# Side-chain substitutions in a minibinder against an MmoB/DmpM family protein

The target was an MmoB/DmpM family protein from Pseudonocardia, represented by this sequence: MSTHVVHSGFSTTSGLVGLVLRAGGGRVDHVISAFRDDNSDADLRVVDHGDLVEIWATGSLLVTVDTLRWHLGRRFGIAQLKSMLVASTGTVKLDGDHLKVVSQGGRTAALEWSETRR

The starting design was a 94-residue minibinder: SMKELRKRIRFLGVRMLRLIEEEAAGRLRRALIATADAIKSEEGLREMLREVEASVRELERMVRAGASDEERRRFAEEVIRRLEELYRRGLAAN

The site comprised target residues Asp37, Asp38, Ser40 and Asp41, together with a helix bearing Trp70 and the following loop, which carried Arg74 and Arg75. Binder residues Ile9, Arg10 and Val14 of helix 1, and Arg29, Leu32 and Ile33 of helix 2, gathered around target Trp70. Salt bridges joined binder Lys3 to target Asp41, binder Arg10 to target Asp37 and Asp38, and binder Glu22 to target Arg75.

All structures and binding effects described here were computed rather than measured. Each variant was made from, and compared with, the reference, meaning the best design up to that point. Substitutions were always in the binder.

## Helix 2 and the preceding loop

Computationally, the binder carrying alanine 25 to serine and leucine 32 to isoleucine bound less favorably than the starting reference. In helix 2, Ala25 had only grazed target Arg74, whereas Leu32 had rested against target Trp70. The variant could not be placed reliably on the target. Branching nearer the backbone at position 32 may have spoiled the fit, but neither substitution was tested alone.

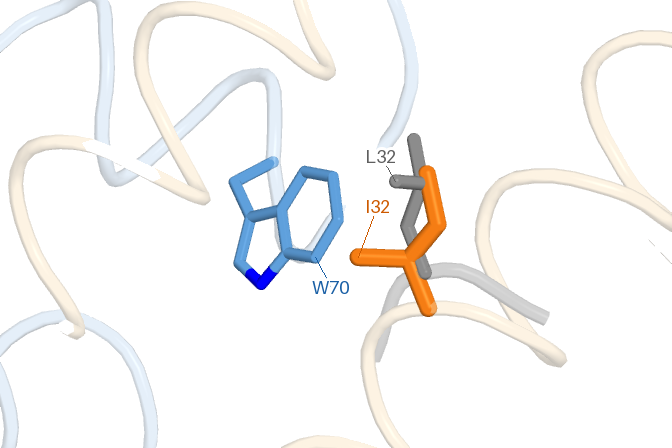
Leucine 32 to isoleucine beside target Trp70, with the old side chain gray, the new one orange and the target blue. Dashes in these pictures mark polar contacts in a single prediction; the discussion ignores those that don't recur across predictions.

Leucine 32 to phenylalanine, checked in silico, looked like a downgrade. No dependable bound structure emerged, but a rigid ring may have been too bulky for the space that leucine occupied beside target Trp70.

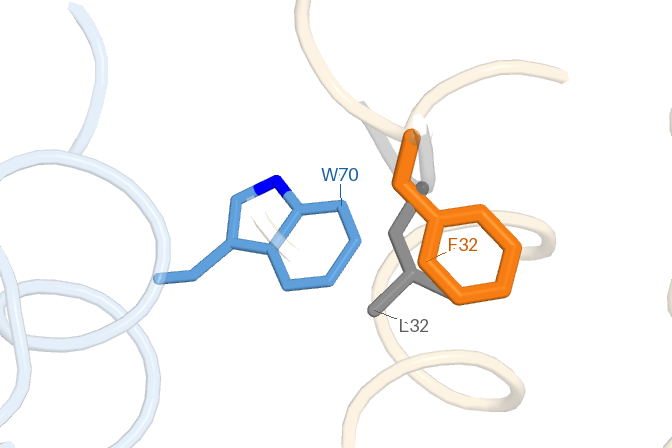
Leucine 32 to phenylalanine, with target Trp70.

Compared with the reference, the binder carrying glutamate 21 to glycine showed a loss of predicted affinity. This loop residue had barely reached target Arg74, so its contacts explained little, and the variant's placement was uncertain. Glycine may have made the loop too flexible.

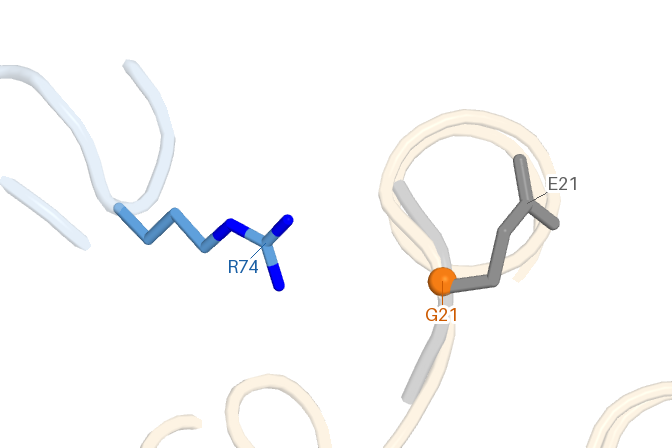
Glutamate 21 to glycine, near target Arg74.

## The charged contacts

The binder was changed by isoleucine 9 to leucine and arginine 10 to asparagine, and the predicted result was impaired binding. Both original helix 1 residues had lain against target Trp70, and Arg10 had also paired with target Asp37 and Asp38. The new contacts could not be assigned. A short, neutral asparagine cannot form salt bridges, although the leucine may also have contributed.

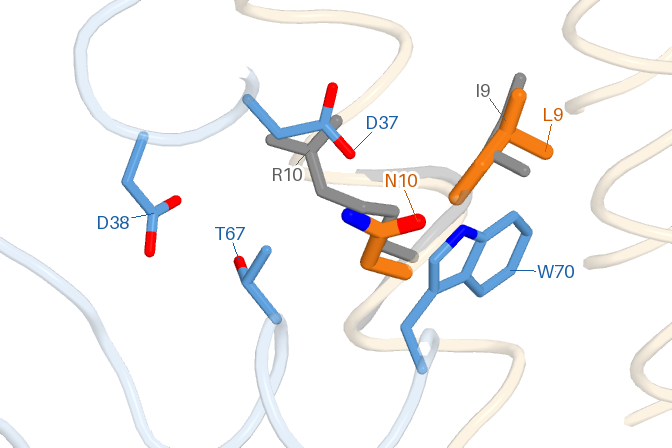
Isoleucine 9 to leucine and arginine 10 to asparagine, overlaid on the reference pose, with target Asp37, Asp38, Thr67 and Trp70.

With glutamate 22 to tryptophan, computed binding compared unfavorably with the reference. The substitution removed the helix 2 carboxylate that had paired with target Arg75, and no clear binding arrangement remained.

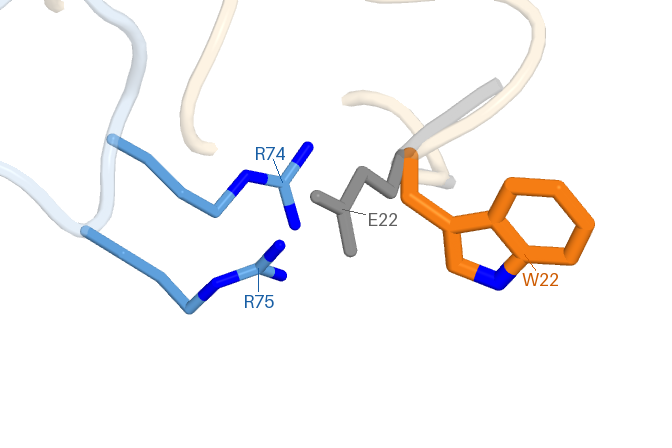
Glutamate 22 to tryptophan, overlaid on the reference pose, with target Arg74 and Arg75.

Arginine 29 to alanine appeared in silico to be a step backward. From helix 2, Arg29 had leaned on target Trp70 and hydrogen-bonded to the target backbone at Trp70 and His71. A methyl side chain offers neither that reach nor those hydrogen bonds, which may explain why the variant found no convincing position.

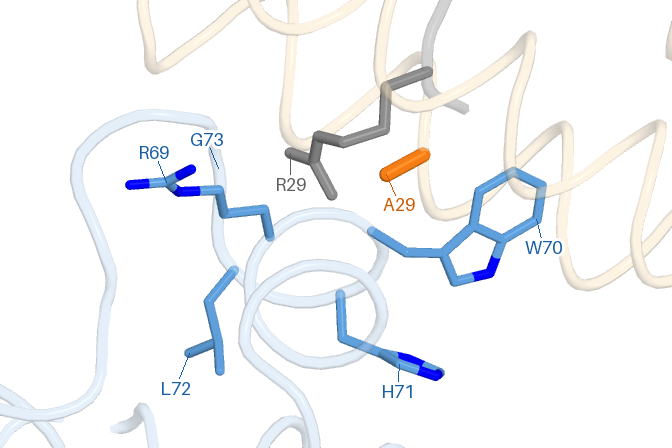
Arginine 29 to alanine, with target Arg69 through Gly73.

The variant combining glutamate 22 to threonine with arginine 29 to glutamine had lower predicted affinity than the reference, and its geometry was unresolved. Both replacements were polar but shorter and uncharged, and were probably poorer partners for target Arg75 and the target backbone, respectively. Their effects could not be separated.

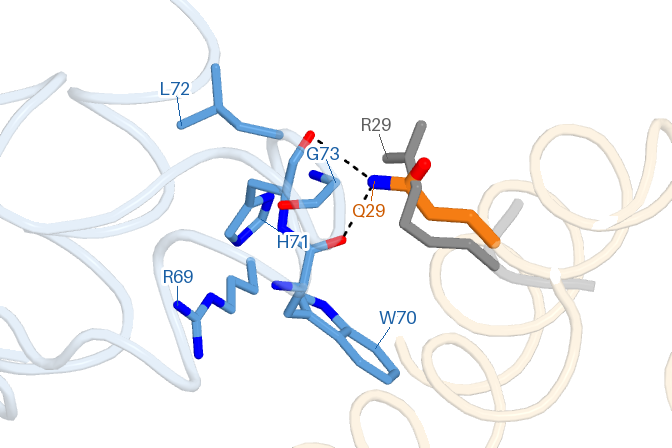
Arginine 29 to glutamine, with target Arg69 through Gly73.

When arginine 29 was changed to lysine, modelled binding was impaired, and no trustworthy complex was obtained. Positive charge alone therefore seemed insufficient. Arginine's broad guanidinium group may have been needed to span the backbone carbonyls of target Trp70 and His71.

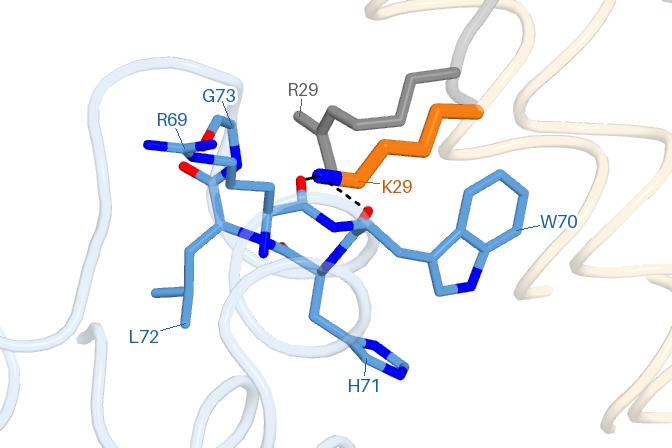
Arginine 29 to lysine, with target Arg69 through Gly73.

Computationally, the binder carrying glutamate 22 to leucine bound less well than the reference. Its contacts were undetermined, but leucine, like tryptophan and threonine, could not supply a negative charge opposite target Arg75. That shared deficiency offered the simplest reading of the position.

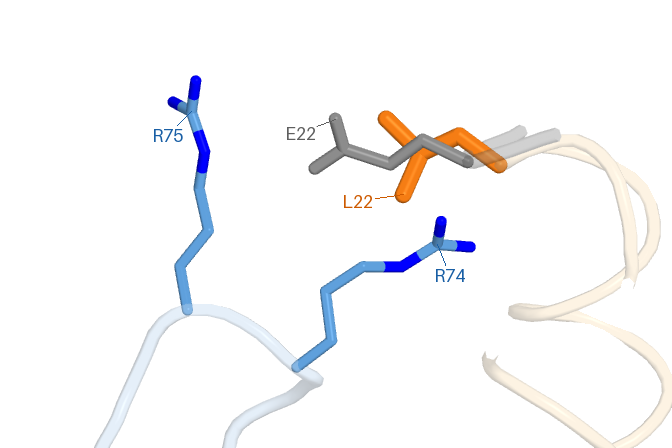
Glutamate 22 to leucine, with target Arg74 and Arg75.

## The surfaces around target Trp70 and Arg74

Examined in silico, valine 14 to glutamate looked detrimental. Val14, in helix 1, had sat against target Arg69 and Trp70. The variant gave no reliable complex, but the cost of burying a carboxylate beside the indole ring plausibly outweighed any attraction to the arginine.

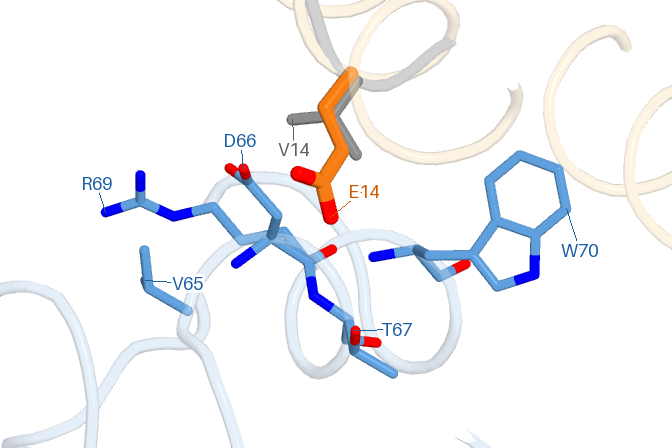
Valine 14 to glutamate, overlaid on the reference pose, with target Asp66, Arg69, Trp70 and their neighbors.

Relative to the reference, isoleucine 33 to alanine lowered predicted affinity and left the binding mode uncertain. Ile33 had contacted target Trp70 from helix 2, so shortening it probably removed useful hydrophobic cover from the ring.

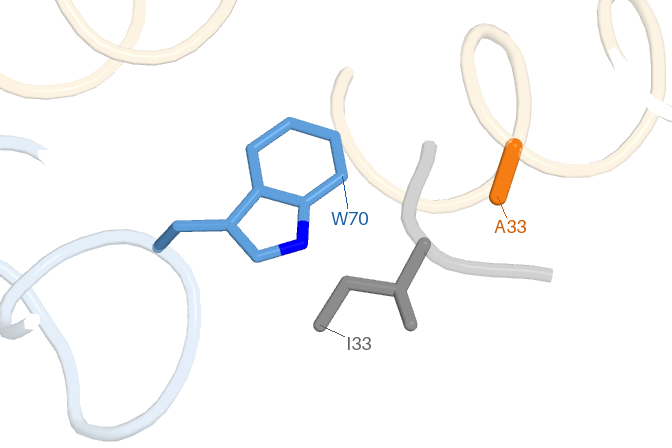
Isoleucine 33 to alanine, with target Trp70.

The binder was altered by leucine 32 to methionine and alanine 36 to glycine, and weaker computed binding followed. Leu32 had pressed against target Trp70, while Ala36 had only brushed it. No credible arrangement was found for the variant. Either a more flexible side chain or a glycine loosening helix 2 could have been responsible.

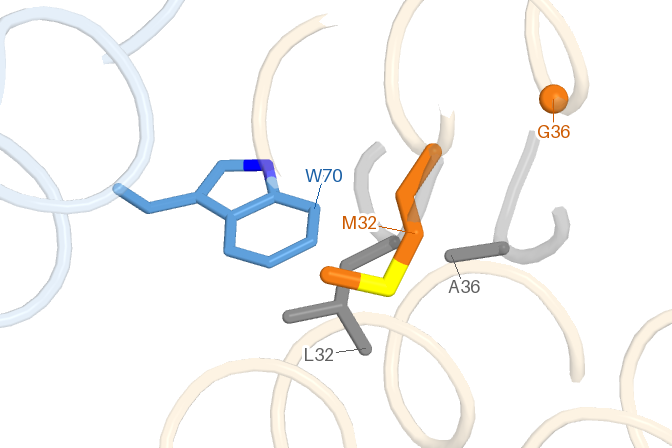
Leucine 32 to methionine and alanine 36 to glycine, with target Trp70.

With alanine 36 to tyrosine, computed binding compared favorably with the reference. Where alanine had scarcely reached target Trp70, tyrosine lay against it and hydrogen-bonded to target Asp37. Elsewhere, binder Glu22 gained packing against target Arg74, and binder Arg29 lost its packing against target Trp70. The larger ring appeared to fill unused space, and this variant became the reference.

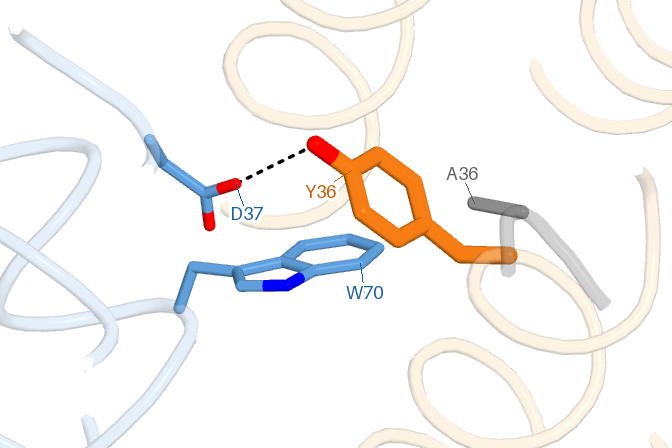
Alanine 36 to tyrosine, with target Asp37 and Trp70.

Leucine 17 to phenylalanine, checked in silico, looked like a large upgrade. Leu17 of helix 1 had made only glancing contact with target Arg74, whereas Phe17 packed against it and formed a backbone hydrogen bond with it. An aromatic face suits arginine's flat, cationic group, which may account for the gain. Binder Glu22 added a salt bridge to target Arg74, while binder Arg10 and Arg29 settled against target Thr67 and Trp70, respectively. Binder Tyr36 lost its hydrogen bond to target Asp37, suggesting that this bond was dispensable. The new reference carried both Phe17 and Tyr36.

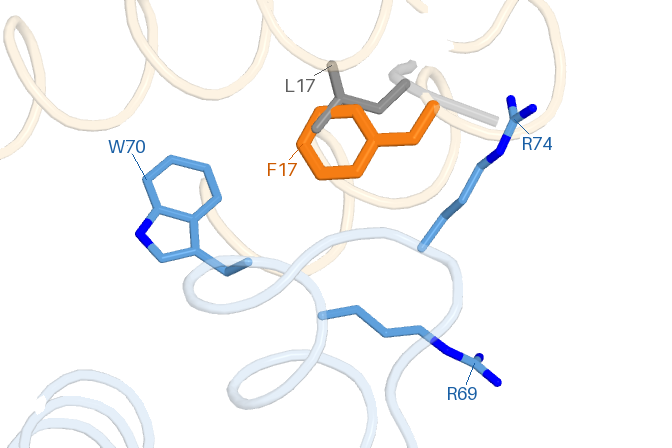
Leucine 17 to phenylalanine, with target Arg69, Trp70 and Arg74.

## The acidic patch at target Asp37 and Asp38

Compared with this reference, the binder carrying arginine 10 to glutamine showed a large loss of predicted affinity. Arg10 had lain against target Asp37, Thr67 and Trp70, forming a salt bridge to Asp38 and a hydrogen bond to Thr67. Glutamine still touched target Trp70 and hydrogen-bonded to Asp37, but lost the rest. Binder Arg29 also stopped packing against target Trp70, although binder Lys3 gained a hydrogen bond to target Ser40. As with asparagine, a neutral amide seemed a poor match for the acidic patch.

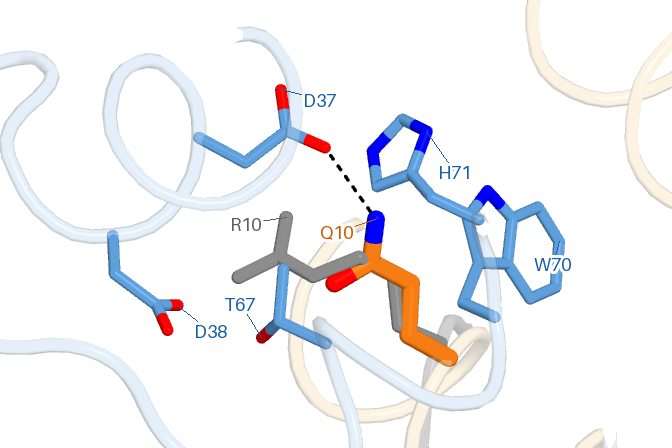
Arginine 10 to glutamine, with target Asp37, Asp38, Thr67, Trp70 and His71.

When tyrosine 36 was changed to valine, predicted binding weakened. Valine still contacted target Trp70, but binder Arg10 switched its salt bridge from target Asp38 to Asp37 and lost its contacts with target Thr67. Tyrosine's bulk may thus have helped to position the arginine, and Tyr36 was retained.

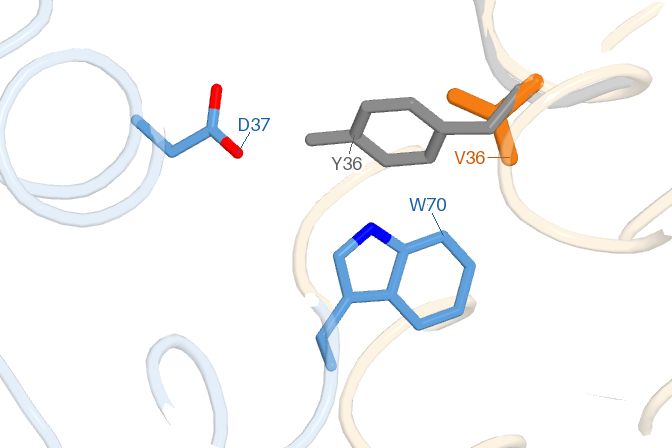
Tyrosine 36 to valine, with target Asp37 and Trp70.

## The periphery of the interface

Computationally, the binder carrying glutamate 43 to arginine bound comparably to the reference. Neither side chain at this helix 3 position made persistent contact with the target, consistent with a tolerated charge reversal. The substitution was not carried forward.

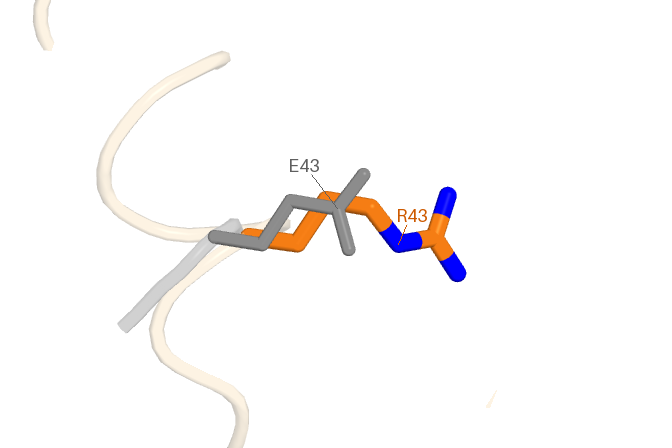
Glutamate 43 to arginine, with no target residue near enough to be drawn.

Assessed together in silico, phenylalanine 11 to lysine and arginine 18 to proline looked like an upgrade. Before and after, these helix 1 positions only skimmed target Asp66 and Arg74, respectively, and binder Arg29 lost its hydrogen bond to the backbone of target Trp70. The contacts therefore did not explain the gain. Adding positive charge near an aspartate or removing it near the target's arginines may have helped, but neither substitution was isolated. Both were carried forward.

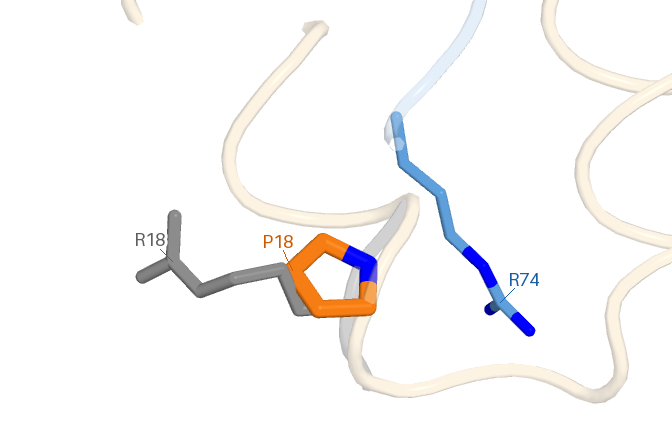
Arginine 18 to proline, near target Arg74.

## The interface as a whole

The best design combined Lys11, Phe17, Pro18 and Tyr36, and was predicted to bind far better than the starting design, with a confidently modelled interface.

Its sequence was: SMKELRKRIRKLGVRMFPLIEEEAAGRLRRALIATYDAIKSEEGLREMLREVEASVRELERMVRAGASDEERRRFAEEVIRRLEELYRRGLAAN

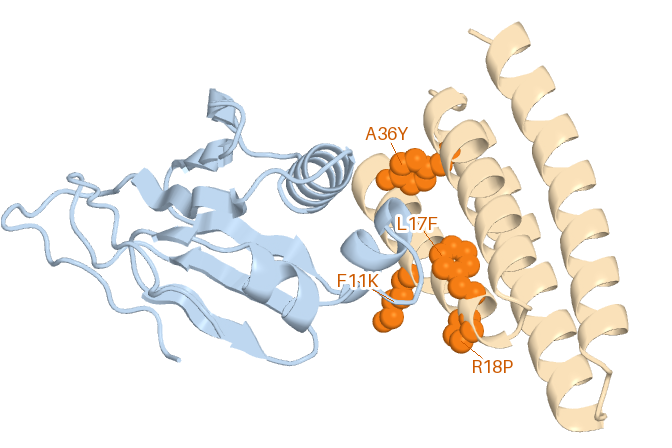
The final complex, with the target pale blue, the binder pale orange and side chains differing from the start shown as orange spheres.

The predictions favored a hydrophobic enclosure for target Trp70, built from binder Ile9, Val14, Leu32 and Ile33 and extended by a large aromatic side chain, tyrosine, at position 36. Around it, they favored arginine at binder position 10 for the acidic patch and arginine at 29 for the target backbone at His71. The target's basic loop was best served by phenylalanine at binder position 17 against Arg74, and glutamate at binder position 22 opposite Arg74 and Arg75. The salt bridge from binder Lys3 to target Asp41 and the backbone hydrogen bond between binder Ile20 and target Arg74 were present in both the starting and final designs, but went untested.

On the binder, the predictions argued against neutralizing Arg10 or Glu22, replacing Arg29 even with lysine, placing an acid at position 14 or phenylalanine at 32, shrinking the side chains at 33 or 36, and introducing glycine at loop position 21.